Interviewer: The target is the Chloroflexota nucleotidyltransferase AbiEii toxin: MVSDAYRTVLRRLVSELDGVNWVLTGSLSFALRGLPLEPHDIDIQTDQAGAYMIERRFAAQVQRPVTFVESDRMRSYLGALLLDGLTVEIMGDIQKRPETGDWEPPVELYRYKRYIDIAGMRVPVLSLAYEAEAYRRMGRLERAEMLRRAALQEA

The starting nanobody, numbered sequentially: QVQLQESGGGLVQAGGSLRLSCAVSGSTRDLVITDWYRQAPGKQRELVASLSNLGRTNYADSVKGRFTITRDNAKNTVYLQMNSLKPEDTAVYYCHAVYWWDFSPLDREHYWGQGTQVTVSS

Predicted structure:
């Protein structure tokens, strides 16, 4: 079950990020949607503008300023907040590069944004169907199937 | 497999300088951020300086203009040049690295060094 600490931070995010193009993703999102997972961090996906808007609105809680980074297969505007002892990871305009080819365009979040109602909050989340396909592409087939089944129950 | 080893700490008088080194063993291909943090007794660990693999730097306000983070790619080593040291800079300094492996938004891994003591006497 998701602890009160996560719910408190999440409520603050929902309240303070009005007008920002963001979604909750990762283990907290999955746990809130009924999957038997232990959340670790709070993971937010957004666009470039949203990453800097989040940084500005939480300026006193920035643990690591937003900066653009690029690994072999991933690039993004990464930042981190520390809210009430919990890390909030910020990922703006995530782009992926397959082994052969160019960088894929950033995910158009509006296509895959969904909402869940939790404890009186309306939380923007990344579509479970989208996440299931992403895990399938990574070869994480058990997680992908778990997410696919959960996506069918939401539909 | 990734290990970070700090060196260069020590005792120095106020106004002096030190240069910390963080040697990275293992591949740096997917290393995206290298940071210096510090922790004084009784205080929370705080970011001092950050360097992205694309060259962007960020500094805590308390050290701007006095500290410089740089990287020597040939040696896989990140440096923190600390000038005009103050007693308030006394802390254990930690090297921190963020790796972003593979084709996954969530596969970021964090590595920490053991820390090196910096003591600034008045």
């Amino acid at each position: 079950m998701v602890s009160d600490a996560y719910r408190t931070v999440l409520r603050r995010l929902v309240s303070e990020l009005d007008g920002v193009n963001w979604v909750l993703t990762g283990s907290l999102s999955f746990a809130l949607r009924g999957l038997p997972l232990e959340p670790h961090d709070i993971d937010i996906q957004t666009d470039q503008a949203g990453a800097y808007m989040i940084e500005r609105r939480f300026a006193a809680q920035v643990q690591r300023p937003v900066t653009f980074v690029e690994s072999d297969r991933m690039r993004s505007y990464l930042g981190a907040l520390l809210l009430d002892g919990l890390t909030v990871e910020i990922m703006g305009d995530i782009q992926k590069r397959p082994e052969t080819g160019d960088w894929e365009p950033p995910v158009e979040l509006y296509r895959y944004k969904r909402y869940i109602d939790i404890a009186g909050m309306r939380v923007p989340v990344l579509s479970l169907a989208y996440e299931a396909e992403a895990y399938r592409r990574m070869g994480r087939l058990e997680r992908a199937e778990m997410l696919r089944r959960a996506a069918l129950q939401e539909a | 497999q990734v290990q970070l080893q700090e060196s260069g700490g020590g005792l120095v008088q106020a106004g002096g300088s030190l240069r910390l080194s963080c040697a990275v063993s293992g591949s740096t291909r997917d290393l995206v951020i290298t940071d210096w943090y510090r922790q004084a007794p009784g205080k929370q660990r705080e970011l001092v300086a950050s360097l992205s693999n694309l060259g962007r730097t960020n500094y805590a306000d308390s050290v701007k203009g006095r500290f410089t983070i740089t990287r020597d790619n040939a040696k896989n080593t990140v440096y923190l040049q600390m000038n005009s040291l103050k007693p308030e800079d006394t802390a254990v300094y930690y090297c921190h690295a963020v790796y972003w492996w593979d084709f996954s938004p969530l596969d970021r891994e964090h590595y920490w060094g053991q820390g090196t003591q910096v003591t600034v006497s008045s």

Designer: All structures and outcomes here are computed, not measured.

Interviewer: The first mutant carries S52K, F103L and L106P. Nanobody S52 grazes target T67–V69, F103 grazes K96, R137 and M138, and L106 meets G26 and D43. Do these swaps compromise recognition?

Designer: Yes, severely: no reliable complex is predicted. Proline may distort CDR3, or lysine may crowd the target's strand.

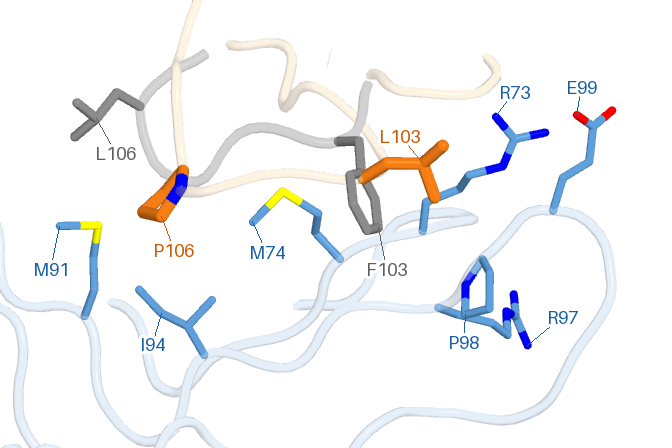
F103L and L106P near target M74, M91 and I94, with old side chains gray, new ones orange and target residues blue. These views use one predicted model apiece and draw its polar contacts as dashes; the discussion ignores those that don't recur across predictions.

Interviewer: Would W100L, F103A and E109S hurt the grip? Nanobody W100 lies against target V69, M74–S76 and L78; F103 touches lightly, and E109 has no steady partner.

Designer: No, predicted binding improves, and this becomes the working design. L100 keeps tryptophan's backbone hydrogen bond to target S71 and still meets M74 and R75, while A103 brushes M138 and R140. Aromatic bulk seems dispensable, though no single swap can take credit.

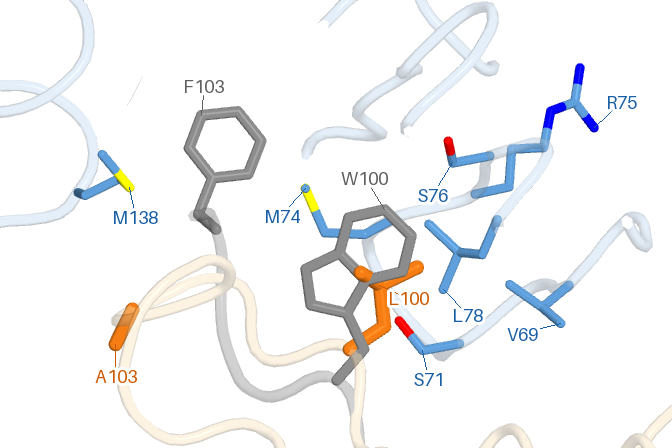
W100L and F103A near target S71, M74 and M138.

Interviewer: Characterise N58D, D102S and D107Q. Nanobody N58 rests on target P65, D102 meets R73, and D107 skims H40.

Designer: Essentially unchanged predicted binding. The P65 and R73 contacts persist, and Q107 skims M138, suggesting neither original acid is essential.

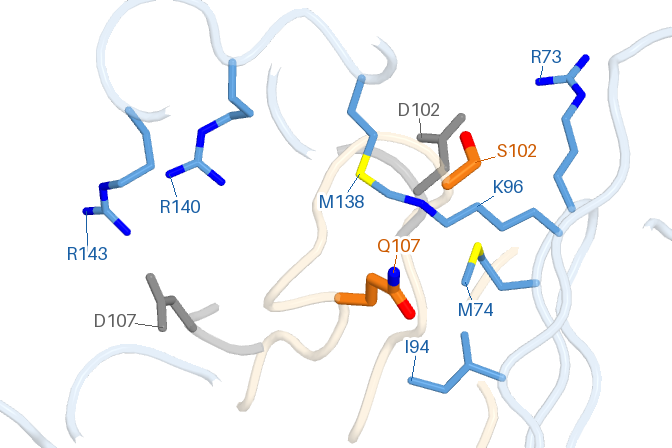
D102S and D107Q near target R73 and M138.

Interviewer: Do I33V, D102S and L106I tighten or loosen the complex? Nanobody I33 contacts target R64 and V69, D102 meets R73, and L106 meets M91.

Designer: They loosen the modelled complex. S102 and I106 keep their partners, but the shorter V33 hardly reaches its own. That makes I33V a plausible culprit, especially as D102S was tolerated in the previous mutant.

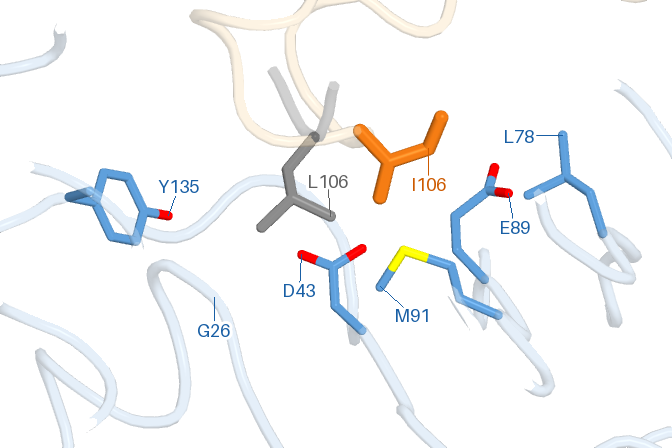
L106I near target D43, M91 and Y135.

Interviewer: With L100Y and A103I, would binding suffer? Nanobody L100 engages target S71, M74 and R75; A103 brushes M138 and R140.

Designer: No, it is predicted to hold steady. Y100 adds V69, L78 and a hydrogen bond to S76, and I103 meets R137, yet the extra contact brings no clear gain.

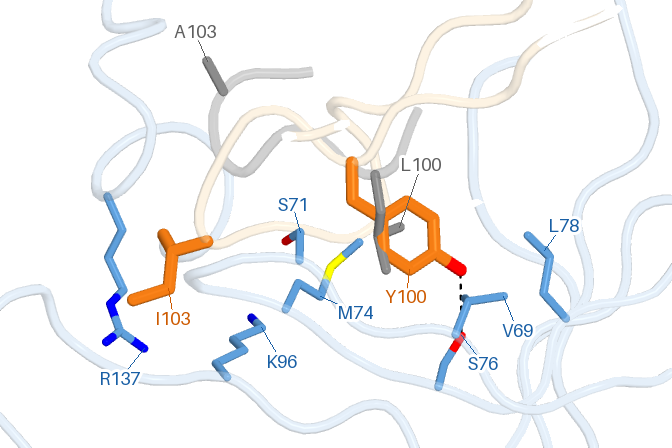
L100Y and A103I near target S76, L78 and R137.

Interviewer: Do D30N and V98L compromise recognition? Nanobody D30 touches target S71 and hydrogen-bonds to D72's backbone; V98 grazes R64 and L78.

Designer: No, predicted recognition improves greatly, making this the working design. N30 keeps the hydrogen bond and nestles against D72, while L98 still only grazes. Removing a negative charge beside the target's aspartate probably helps, though the swaps come together.

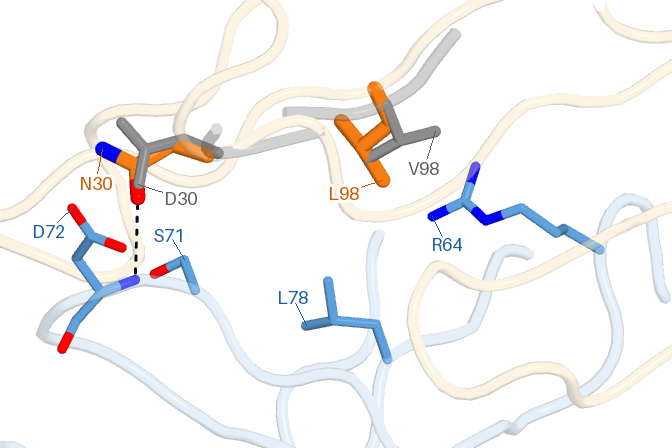
D30N and V98L near target R64, S71, D72 and L78.

Interviewer: Would V32I, N53D and L98P hurt the grip? Nanobody V32 sits against target V69 and S71, N53 hydrogen-bonds to E70's backbone, and L98 touches lightly.

Designer: Yes, drastically; the model finds no credible docking. Aspartate puts negative charge near E70 and lacks asparagine's donor group, while proline could disrupt the base of CDR3.

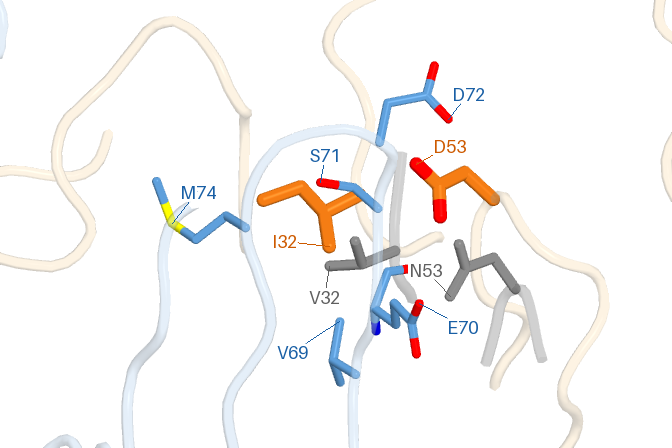
V32I and N53D near target V69, E70 and S71.

Interviewer: Characterise R29F and R108L. Nanobody R29 forms a salt bridge with target D72, and R108 forms one with D43 while touching E89.

Designer: Impaired predicted binding. F29 still meets D72 and L108 meets E89, but both bridges disappear. Hydrophobic side chains seem poor partners for these acids.

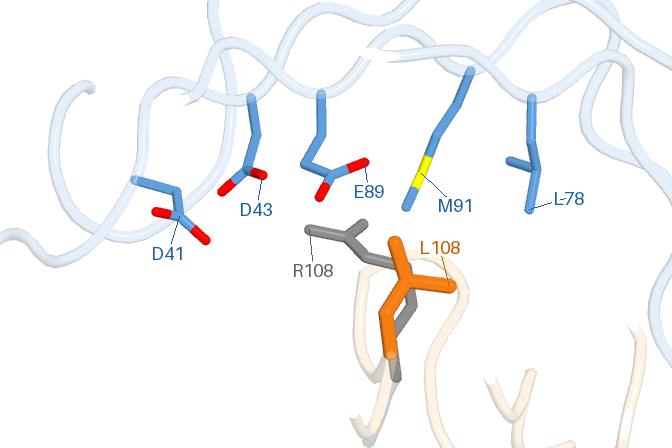
R108L near target D41, D43 and E89.

Interviewer: Do I33L and L54I tighten or loosen the complex? Nanobody I33 meets target V69, and L54 covers F68–E70.

Designer: They loosen it in the model. L33 trades V69 for R64, and I54 keeps only F68. Where a side chain branches apparently matters along this strand.

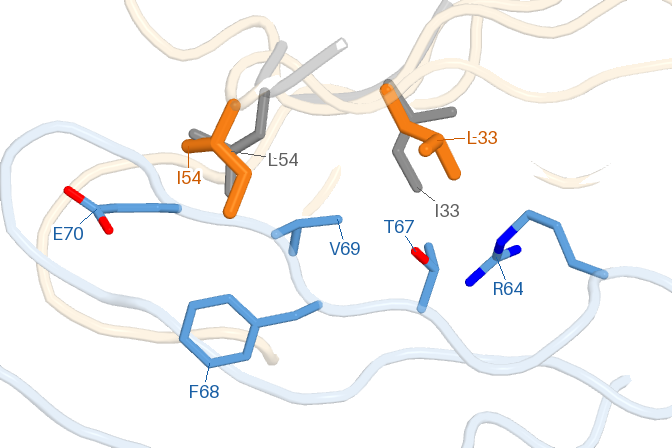
I33L and L54I near target R64, F68 and V69.

Interviewer: With N30D, I33F and S52N, would binding suffer? Nanobody N30 holds target S71 and D72, I33 meets V69, and S52 skims F68.

Designer: Yes, predicted binding suffers badly. F33 spreads across R64, T67 and V69, and N52 hydrogen-bonds to F68's backbone, but D30 loses its hydrogen bond and most of its contact. That fits renewed repulsion from D72.

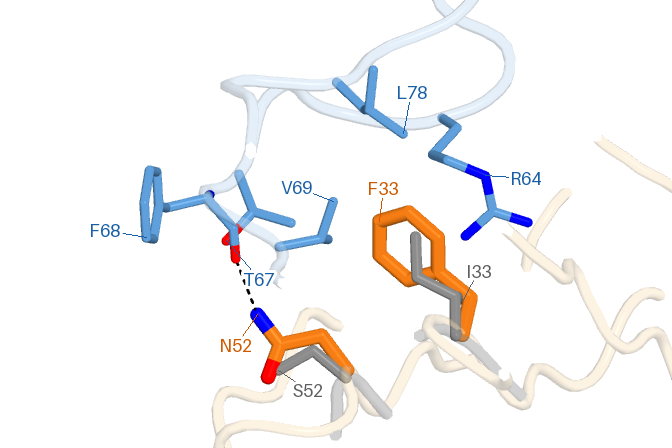
I33F and S52N near target R64, T67, F68 and V69.

Interviewer: Do I33A, S52R and S104Y compromise recognition? Nanobody I33 contacts target V69, S52 skims F68, and S104 rests on M138.

Designer: Yes, predicted recognition falls sharply. R52 hydrogen-bonds to T67 and Y104 reaches A134, but A33 has no steady partner. The nanobody shifts, perhaps to fit the added bulk, breaking R29's and N30's bonds to target D72.

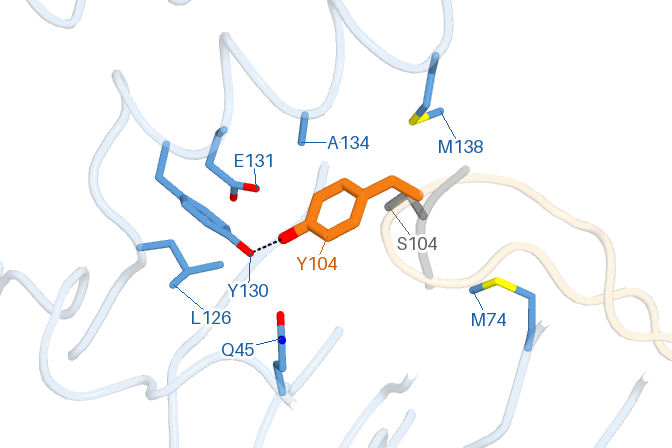
S104Y near target E131, A134 and M138.

Interviewer: Would D35E and L100I hurt the grip? Nanobody D35 grazes target R64, and L100 engages S71 and M74.

Designer: No, binding is expected to hold. The longer E35 reaches R64 more fully, and I100 meets M74 and L78, so this hydrophobic patch seems to accept varied shapes.

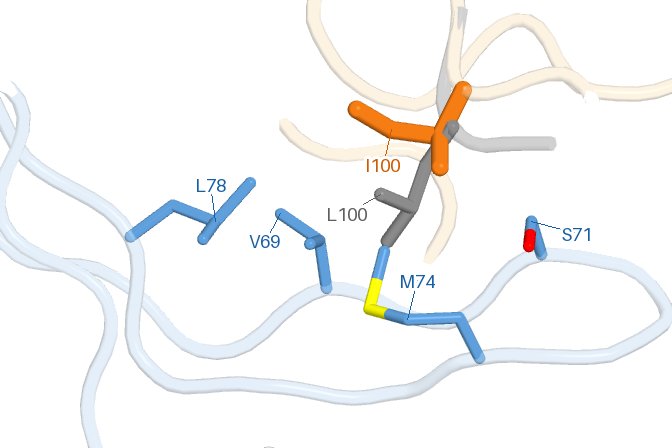
L100I near target S71, M74 and L78.

Interviewer: Characterise R29T, R56G and S104D. Nanobody R29 pairs with target D72, R56 brushes T67 and F68, and S104 meets M138.

Designer: Little change in predicted binding. G56 still brushes T67. T29 cannot form the D72 salt bridge, but nanobody D104 and D102 gain bridges to target R140, possibly compensating.

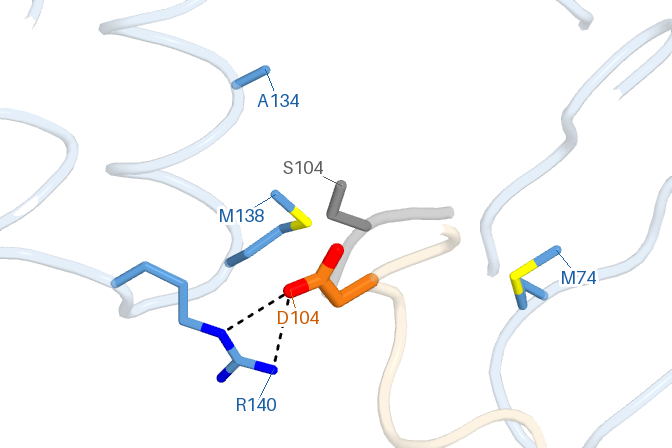
S104D near target M138 and R140.

Interviewer: Do R29P, A103L and R108N tighten or loosen the complex? The nanobody's arginines pair with target D72 and D43, and A103 touches R137 and M138.

Designer: The computed complex loosens. L103 keeps M138, but P29 makes only glancing contact and N108 nothing steady. Losing both salt bridges again is the likely cost.

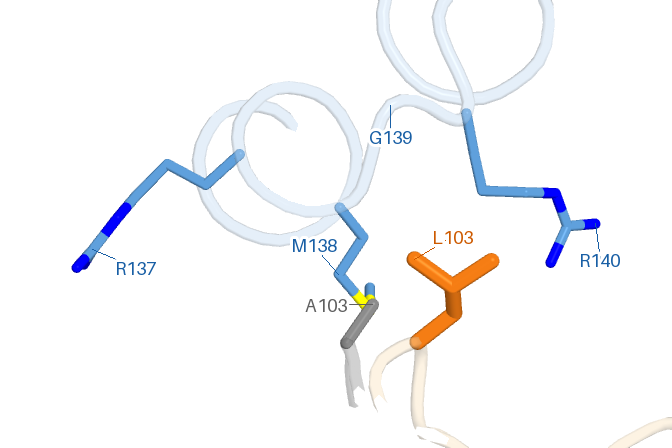
A103L near target R137, M138 and R140.

Interviewer: With D102G, A103L and S104N, would binding suffer? Nanobody D102 touches target R73 near the like-charged D72, A103 meets R137 and M138, and S104 meets M138.

Designer: No, predicted binding stays about level. G102 retains faint contact, L103 reaches R73, K96 and R137, and N104 keeps M138. This stretch looks permissive, which points to the arginine swaps in the previous mutant.

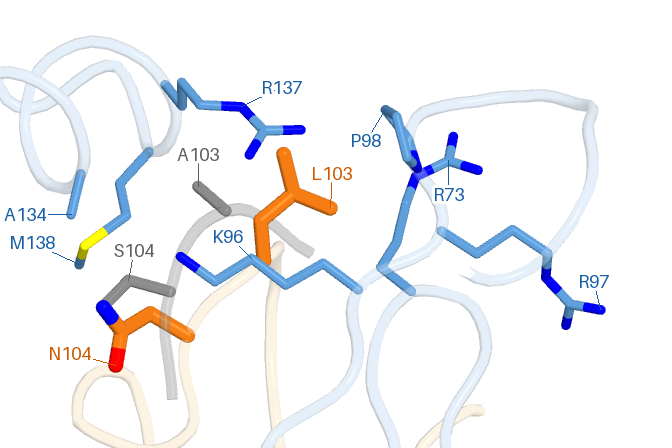
A103L and S104N near target R73, K96, R137 and M138.

Interviewer: Which design is best overall?

Designer: The one carrying D30N, V98L, W100L, F103A and E109S, predicted to bind far better than the start: QVQLQESGGGLVQAGGSLRLSCAVSGSTRNLVITDWYRQAPGKQRELVASLSNLGRTNYADSVKGRFTITRDNAKNTVYLQMNSLKPEDTAVYYCHALYLWDASPLDRSHYWGQGTQVTVSS

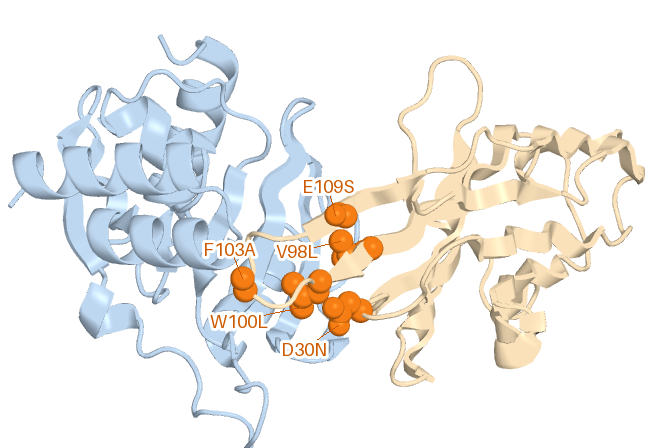
The final complex, with the target pale blue, the nanobody pale orange and changed side chains as orange spheres.

Interviewer: What does this target want from a binder?

Designer: Since swaps come in groups, individual preferences are inferences. Along target F68–D72, the predictions favor neutral hydrogen-bonding asparagines at nanobody positions 30 and 53, with hydrophobic V32, I33 and L54. They favor arginine at 108, facing target D43, and at 29, facing D72, although the latter may be replaceable.

In CDR3, position 100 accepts leucine, isoleucine or tyrosine against target M74, while P105 and L106 cover M91. Positions 102–104 tolerate several small or medium side chains.

The predictions disfavor acids at 30 or 53, losing both arginines, and new prolines. Every mutant that replaces I33 or enlarges S52 also fares worse, even when it adds contacts.